An aspartate on the edge of a row of short strands marks this site on a CatB-related O-acetyltransferase from Gammaproteobacteria. Facing it is a helical minibinder of 87 residues. All structures and binding effects here are computed, and experiments might show otherwise.

Target sequence: MALIRTDCHPRAKCYENVSIIDSNIGCSSIGDNSNLVNMTIDDNVKIDRNNYLYHSSIGVYSYTGRNTTILHTQVGSFCSISWNVSIGGANHDYSRIAQHSFLYDDTSKIRHCSSGVEYDRFSDQLSIGSDVWIACGVVITRGVTIGDGAVVGANAVVTKDVPPYAIVAGNPAKVIKYRFSPEIIDILLTIKWWNWPIEKIKKNYELLSQQPSIDQLNKFIEGK

Starting binder: MVKKLFRGLSKRDRSIAYNFFSNASRRFGDLIEDPEAKEIMDRIMKKKEKDISPEDYNNLYEIFSKMPEAREFLKRLERMPFLRKRL

Structure prediction before any mutation:
């Protein structure tokens, strides 16, 4: 049985046992057993089964694989996020004598006062650009920016910013190469094809499907 | 005429507004023709979520409401109960 307490696009598909609360859902699909709270999901997004997505946004045409968790993260468009990915877990203030969550909420019934300590567990901002590929088993900690066009290799643990179009791997993740030359990257970051109207993307499918060259991209810019 | 669409929002509704305008800024920000509006948007979106004021959200709303490219996207926010009641 689905529990949906939110405004959804009429053609959105919510599969079995989906829970969606306090969210803005575009024309998208939400797979079995997924739990969404305070989400903004844009059109043509596909969320696979058993996802836990909280206080985040996901841009057009991005998708997730199964068993993925995304907390307090802004995700761009055309992202390929695989299964078993963990993004943006809550911080604990380890500078205090106790670091248990009873400092932040009263569910454990330990504190005798009406308010917990002031600590913003999500203050470190986390964002993921567009056209990003996040392979399976990746962990991304808070306080990083994953640049447009980046690739995060399987089982990587990302603790620092990933530059646009960088390919990172390992634990901790490090840049192992870039997808393209700096000149091509600069052009692609200017063009930002992921922001084009969908009809322009469809019209330029052949361009987007090819390996880039500076001559090809310049010809496109000048009048194609 | 001053609209106060985002004053007094619950934590839940502020979260929705934040996520919505973060996405809008990413999708449509480069299409803003007015350099002053672009600068205002950029300054607001560099702030932490907790530091974005109701006036900031109203400015973002006004900026995107003038853009034909963002009209269908903005209608999604306008249908949210907290905003629909104030329109």
């Amino acid at each position: 049985m689905a529990l949906i307490r939110t405004d959804c696009h009429p053609r959105a598909k919510c599969y079995e046992n989906v829970s969606i609360i306090d969210s803005n859902i575009g024309c998208s699909s939400i797979g079995d057993n997924s739990n969404l709270v305070n989400m903004t999901i844009d059109d043509n997004v596909k969320i696979d089964r058993n996802n836990y997505l909280y206080h985040s946004s996901i841009g057009v045409y991005s998708y997730t694989g199964r068993n993925t968790t995304i907390l307090h993260t802004q995700v761009g468009s055309f992202c390929s996020i695989s299964w078993n990915v963990s993004i943006g877990g809550a911080n604990h203030d380890y500078s205090r004598i106790a670091q248990h969550s009873f400092l932040y909420d009263d569910t454990s019934k330990i504190r005798h006062c009406s308010s917990g300590v002031e600590y913003d567990r999500f203050s470190d901002q986390l964002s993921i650009g567009s056209d990003v590929w996040i392979a399976c088993g990746v962990v991304i900690t808070r306080g990083v920016t994953i640049g447009d066009g980046a690739v995060v290799g399987a089982n990587a643990v990302v603790t620092k910013d990933v530059p646009p179009y960088a390919i990172v791997a390992g634990n901790p993740a490090k840049v192992i190469k870039y997808r393209f030359s700096p000149e091509i990257i600069d052009i692609l970051l200017t063009i930002k094809w992921w922001n084009w109207p969908i009809e322009k993307i469809k019209k330029n499918y052949e361009l987007l499907s090819q390996q880039p060259s500076i001559d090809q991209l310049n010809k496109f810019i000048e009048g194609k | 005429m001053v609209k106060k669409l985002f004053r007094g929002l619950s934590k839940r509704d502020r979260s929705i507004a934040y996520n919505f305008f973060s996405n809008a800024s990413r999708r449509f920000g480069d299409l803003i023709e007015d350099p002053e509006a672009k600068e205002i948007m950029d300054r607001i979106m560099k702030k932490k979520e907790k530091d974005i004021s109701p006036e900031d959200y109203n400015n973002l709303y006004e900026i995107f409401s003038k853009m034909p490219e963002a009209r269908e996207f903005l209608k999604r926010l306008e249908r949210m109960p907290f905003l629909r009641k104030r329109l």

That aspartate, target Asp42, forms salt bridges with binder Arg27 in helix 1 and Arg76 in helix 4. Helix 1 also reaches target Asp22, His55, Gln74 and Lys192. Each design edits the running best, initially the starting binder.

The first design carries Arg76→Ser, and the predicted verdict is a greatly impaired binder. Besides pairing with target Asp42, the arginine hydrogen-bonds to target Asn24 and the Ile41 backbone. Serine is probably too short to maintain this network and lacks the charge, and the variant cannot be placed reliably.

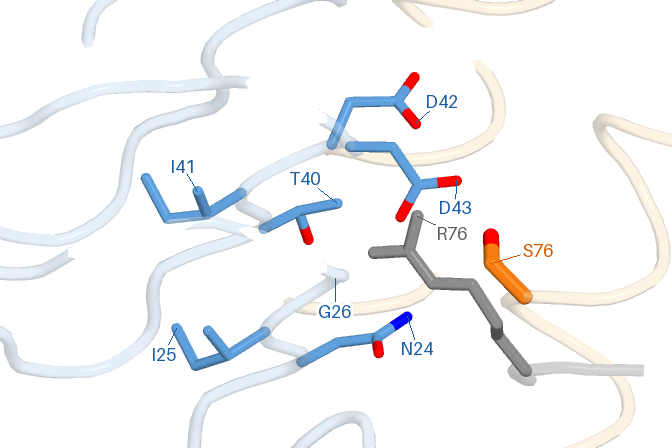
Arg76→Ser near target Asn24, Ile41 and Asp42, with the old side chain gray, the new one orange and target residues blue. These views use one predicted model apiece and draw its polar contacts as dashes; the text goes by what most predictions agree on, which may be fewer bonds.

The Asn19→Asp + Phe20→Val design's predicted affinity decreases sharply. In helix 1, Asn19 lies against target Ser56 and hydrogen-bonds to target Gln74, while Phe20 grazes target Thr40. No dependable complex emerges. Aspartate cannot donate hydrogen bonds as an amide does, which may matter, but neither edit is tested alone.

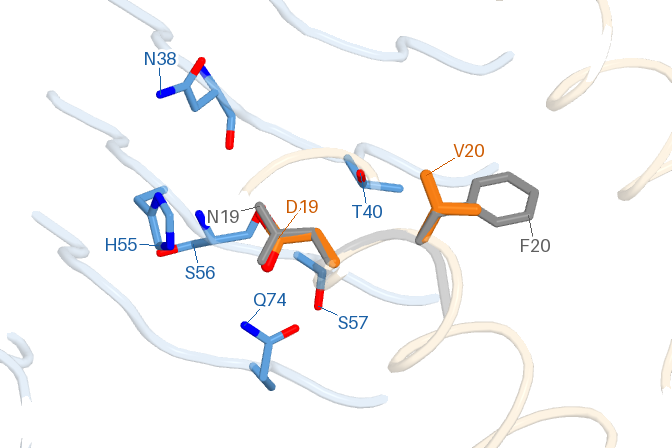
Asn19→Asp + Phe20→Val, overlaid on the earlier pose, near target Thr40, Ser56 and Gln74.

With Glu49→Ser + Lys50→Asn, modelled binding is diminished. The original loop residues only brush target Gln125 and Asp120, respectively, and the variant's placement is uncertain, so the contacts do not explain the loss.

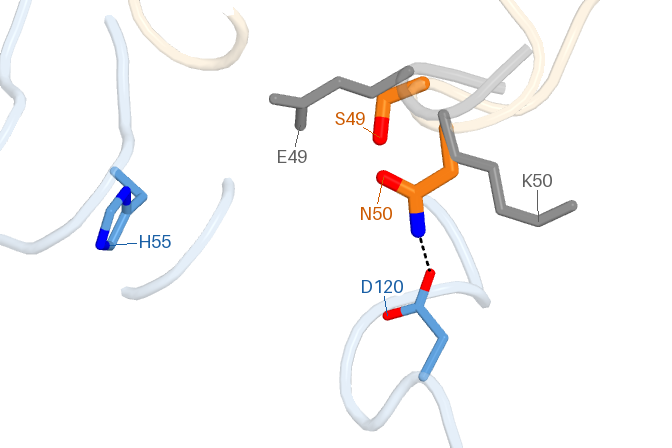
Glu49→Ser + Lys50→Asn with target His55 and Asp120.

Compared with the running best, the binder carrying Ile16→Lys shows a loss of predicted affinity. Ile16, in helix 1, rests against target Asp22. Lysine could in principle pair with that carboxylate, yet no clear binding mode results, suggesting that nonpolar packing serves better here.

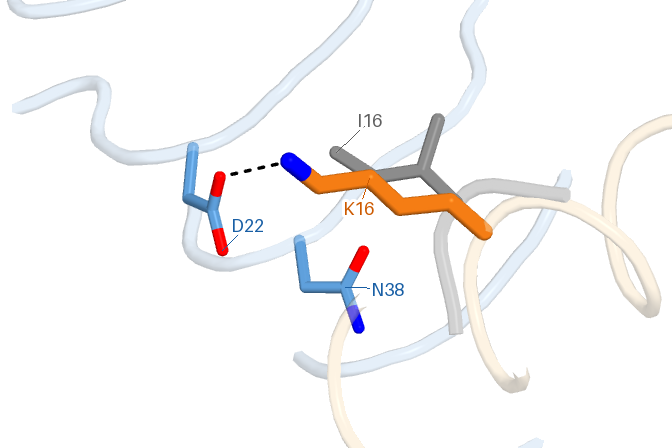
Ile16→Lys beside target Asp22 and Asn38.

For Ile16→Tyr + Ser22→Leu + Arg27→Leu + Lys48→Thr, the computed verdict is a severely impaired binder. Originally, Ile16 meets target Asp22, Ser22 meets target Gln74, and loop residue Lys48 skims the surface. The variant has no settled position. Leucine cannot keep Arg27's salt bridge to target Asp42, one plausible cause among several.

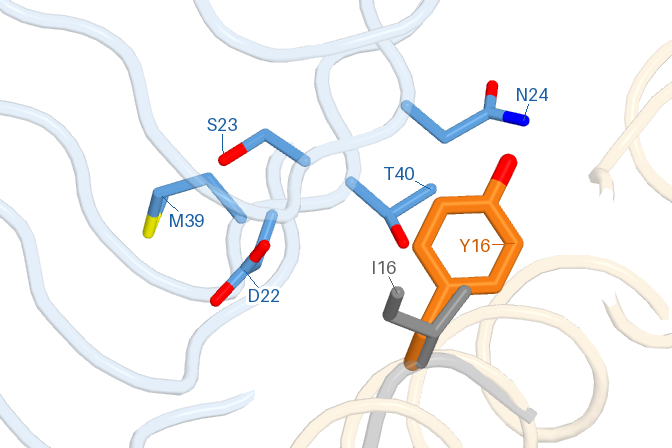
Ile16→Tyr, overlaid on the earlier pose, near target Asp22, Ser23 and Asn24.

The expected affinity of Arg27→His + Asp30→Gly + Glu49→Gly + Phe73→Asp falls steeply. The edits remove the side chains bridging to target Asp42 and Lys192, and put a carboxylate where Phe73 of helix 4 lay against target Asp42. Lost pairing and charge repulsion may both contribute, though the new geometry is unresolved.

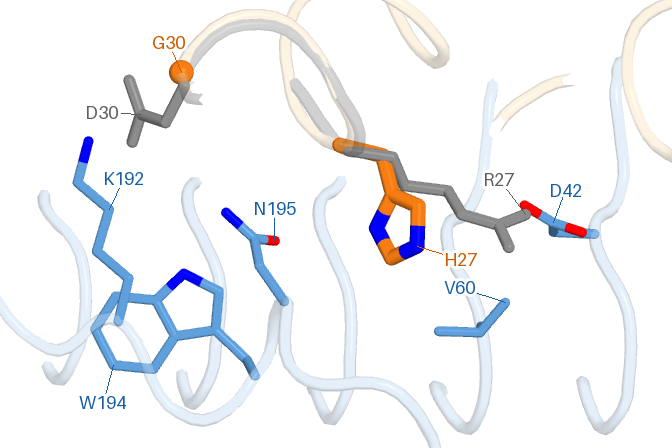
Arg27→His + Asp30→Gly, overlaid on the earlier pose, near target Asp42 and Lys192.

With Ser15→Gly + Ser22→Thr + Asn23→Val + Phe73→Tyr, predicted binding is enhanced. Thr22 keeps the packing against target Gln74, but positions 15 and 23 give up hydrogen bonds to target His55 and Asp42. Tyr73 makes only glancing contact, and binder Ile16 loses its packing against target Asp22. These losses do not explain the gain, and the edits are carried forward together.

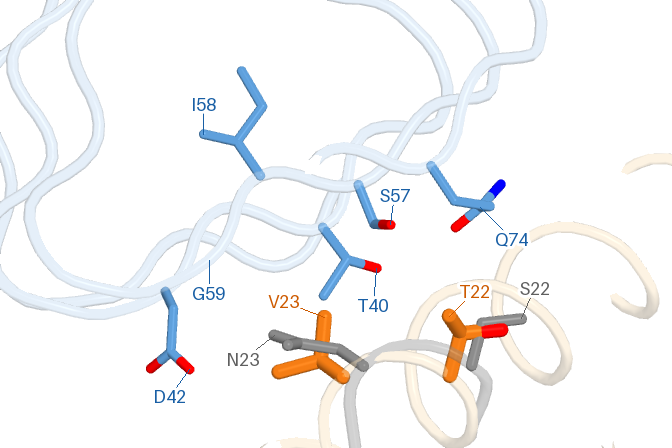
Asn23→Val + Ser22→Thr near target Thr40, Asp42 and Gln74.

Against this new running best, Arg12→Glu + Arg14→Phe shows a gain in computed affinity. In helix 1, Glu12 forfeits the salt bridge to target Asp22 but still lies against it and keeps a backbone hydrogen bond to target Asn38. Position 14 has no steady contact before or after. Binder Ile16 regains target Asp22, while binder Lys48 loses its packing against target Gln125. The source of the gain is unclear, and both edits are kept.

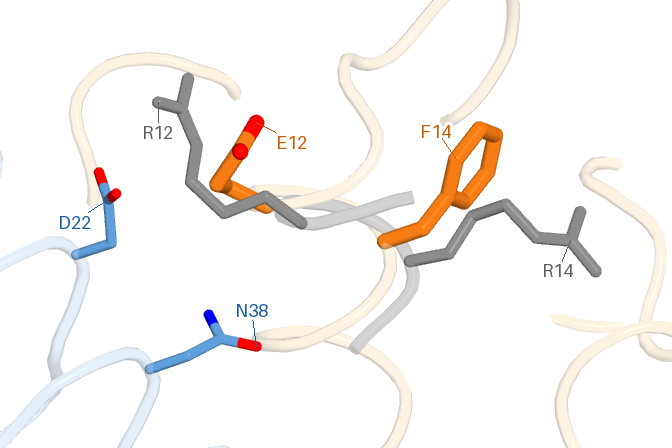
Arg12→Glu + Arg14→Phe with target Asp22 and Asn38.

The Thr22→Asn + Met80→Phe design is predicted to be a roughly equivalent binder. Asn22 still meets target Gln74, and loop residue Phe80 covers target Asp7 and Asn24 as methionine does, although binder Arg76 loses its backbone hydrogen bond to target Asn24. Both positions seem somewhat tolerant, but the running best stands.

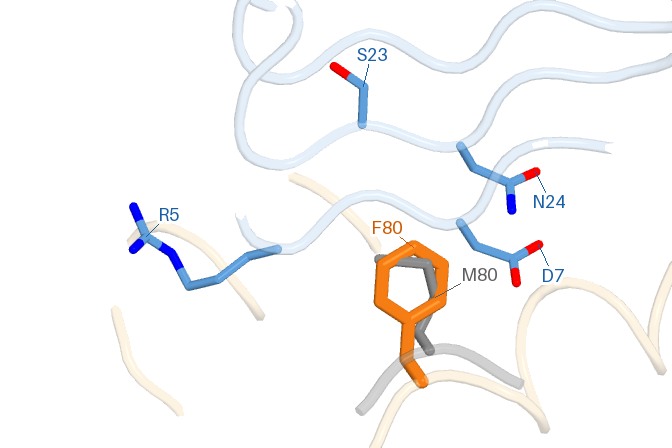
Met80→Phe near target Asp7 and Asn24.

The modelled affinity of Gly15→Ser + Tyr18→Glu + Lys47→Arg + Glu49→Asp decreases greatly. In the running best, Tyr18 lies against target Gln74 and hydrogen-bonds to target Gln125, Glu49 now hydrogen-bonds to target His55, and the other edited positions hardly touch. The variant finds no reliable pose. Losing the aromatic ring and shortening the acid are possible causes.

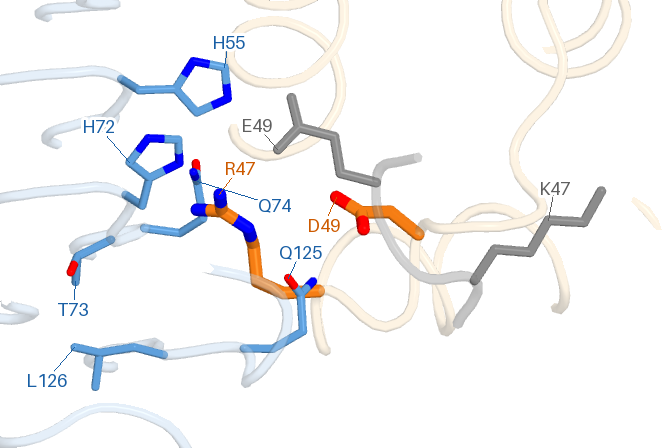
Lys47→Arg + Glu49→Asp, overlaid on the earlier pose, near target His55 and Gln125.

With Glu49→Lys, predicted binding is about preserved. The loop residue trades its contacts with target His55 for a backbone hydrogen bond to target Gln125, and binder Asn19 gains packing against target Thr40. These changes may offset each other, and the edit is not kept.

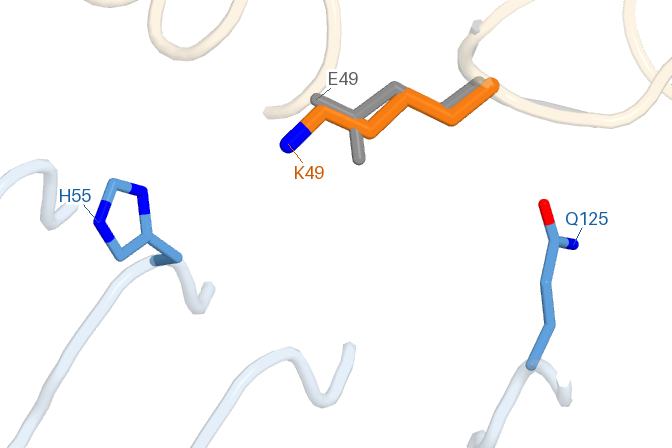
Glu49→Lys with target His55 and Gln125.

Relative to the running best, Ile16→Phe + Val23→Ser + Arg26→Ala + Leu77→Glu shows a large loss of expected affinity. Arg26, in helix 1, hydrogen-bonds to the backbone of target Val75, which alanine's methyl group cannot do. Ile16 meets target Asp22, whereas binder Val23 and Leu77 touch only lightly. With the variant's placement uncertain and the edits combined, no single cause can be assigned.

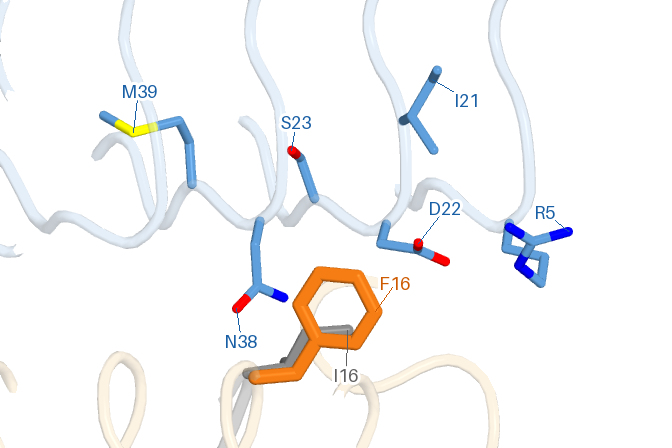
Ile16→Phe, overlaid on the earlier pose, near target Asp22 and Asn38.

For Tyr18→Asp + Arg26→Thr, the predicted verdict is a strongly impaired binder. Both original side chains reach from helix 1 to the target's Gln74 to Gly76 stretch. The shorter replacements probably cannot span that distance, and no well-defined complex is found.

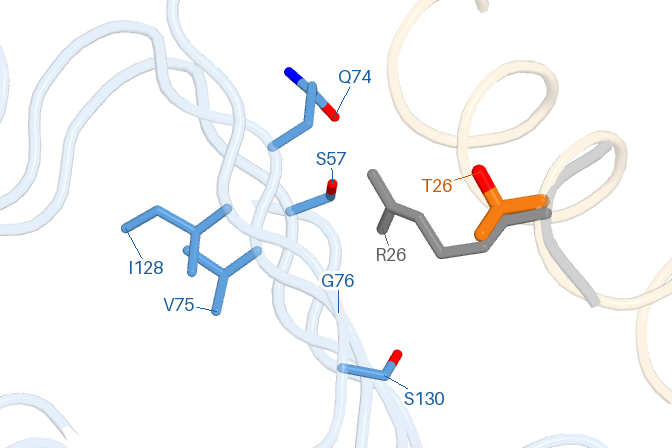
Arg26→Thr, overlaid on the earlier pose, near target Gln74, Val75 and Gly76.

The Lys47→Tyr design's computed affinity drops sharply. Either residue merely grazes target Gln125, but binder Glu49 loses its hold on target His55, and binder Glu12 its packing against target Asp22. The effect may be indirect, through a shifted loop, since Glu49→Lys gives up the same histidine without a penalty.

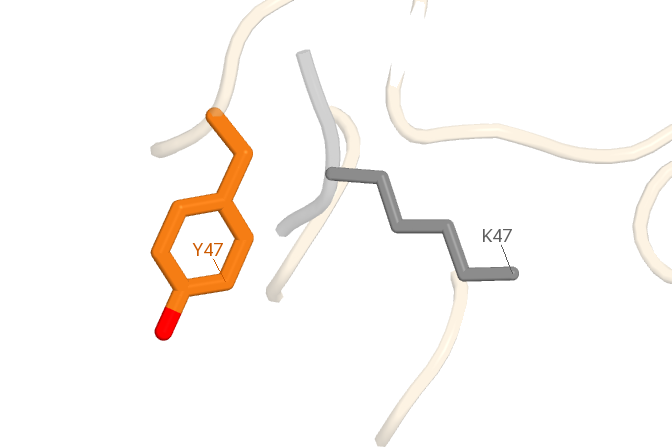
Lys47→Tyr, with no target residue close enough to be drawn.

With Glu49→Tyr, modelled binding is diminished. The hydrogen bond and packing with target His55 disappear, and tyrosine only brushes target Gln125. Unlike lysine, it forms no replacement bond of its own, which may explain the difference, although binder Ile16 gains a backbone hydrogen bond to target Asn38.

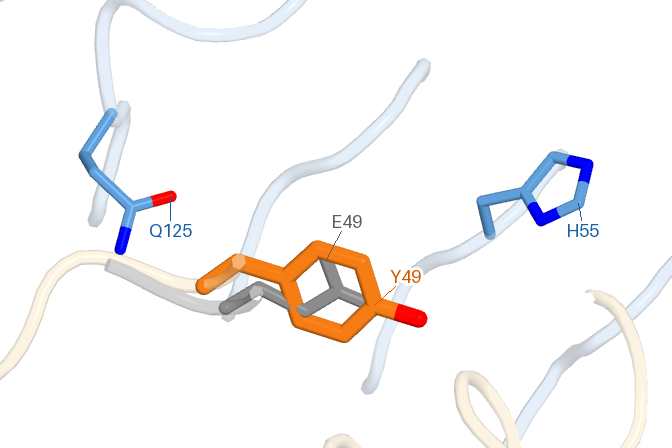
Glu49→Tyr with target His55 and Gln125.

Compared with the running best, Phe20→Gln shows essentially no change in predicted affinity. Glutamine settles against target Thr40, where the ring only skimmed target Asn24 and Thr40. The closer contact brings no evident benefit, so Phe20 stays.

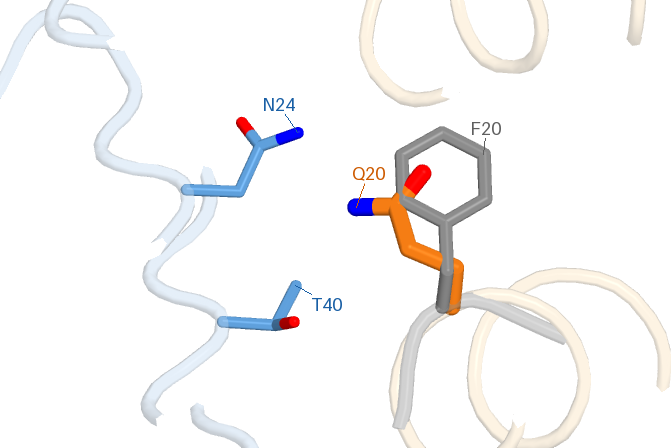
Phe20→Gln near target Asn24 and Thr40.

For Tyr73→Phe, which restores the starting residue, the predicted verdict is an improved binder. The ring still only grazes target Asp42, but binder Phe20 now engages target Asn24 and Thr40, and binder Val23 sits against target Thr40. Binder Arg26 loses a backbone hydrogen bond to target Asn195. Removing the hydroxyl may let helix 1 seat more closely, and the edit is kept.

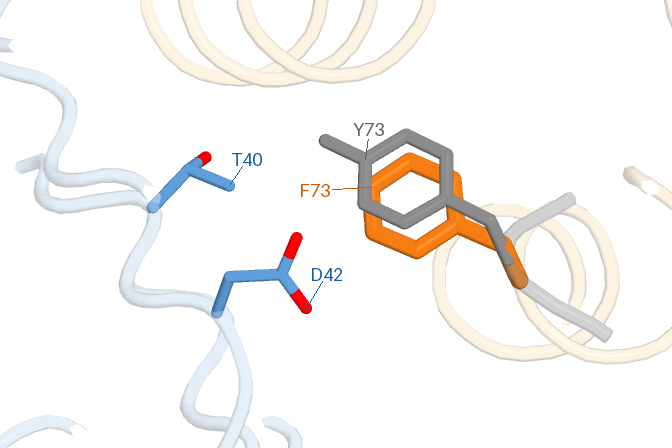
Tyr73→Phe near target Thr40 and Asp42.

The best design overall carries Arg12→Glu + Arg14→Phe + Ser15→Gly + Ser22→Thr + Asn23→Val. It is predicted to bind far better than the start, with a confidently modelled interface.

Final binder: MVKKLFRGLSKEDFGIAYNFFTVASRRFGDLIEDPEAKEIMDRIMKKKEKDISPEDYNNLYEIFSKMPEAREFLKRLERMPFLRKRL

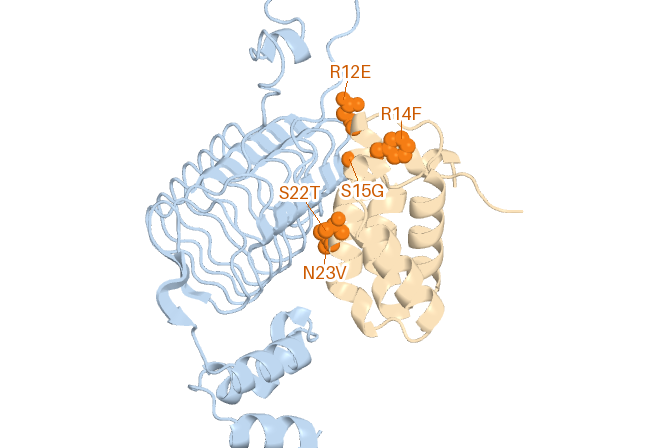
The final complex, with the target pale blue, the binder pale orange and side chains that differ from the start as orange spheres.

For this target, the predictions favor a binder with arginine at position 76, linking target Asn24, Ile41 and Asp42, and isoleucine at 16 against target Asp22. Single edits support both, as well as phenylalanine over tyrosine at 73 and lysine over tyrosine at 47. Contacts and combined edits also point to an aromatic hydrogen-bonding Tyr18 and an amide Asn19 around target Gln74, a long Arg26 reaching the target backbone, and Arg27 and Asp30 pairing with target Asp42 and Lys192.

Binder positions 20, 22 and 80 appear more permissive, and position 49 accepts glutamate or lysine better than tyrosine. The retained edits are favored as groups, with their individual shares unknown. The predictions argue against shortening the interface arginines or placing lysine at 16 and, less directly, against acids at binder positions 18, 19 and 73.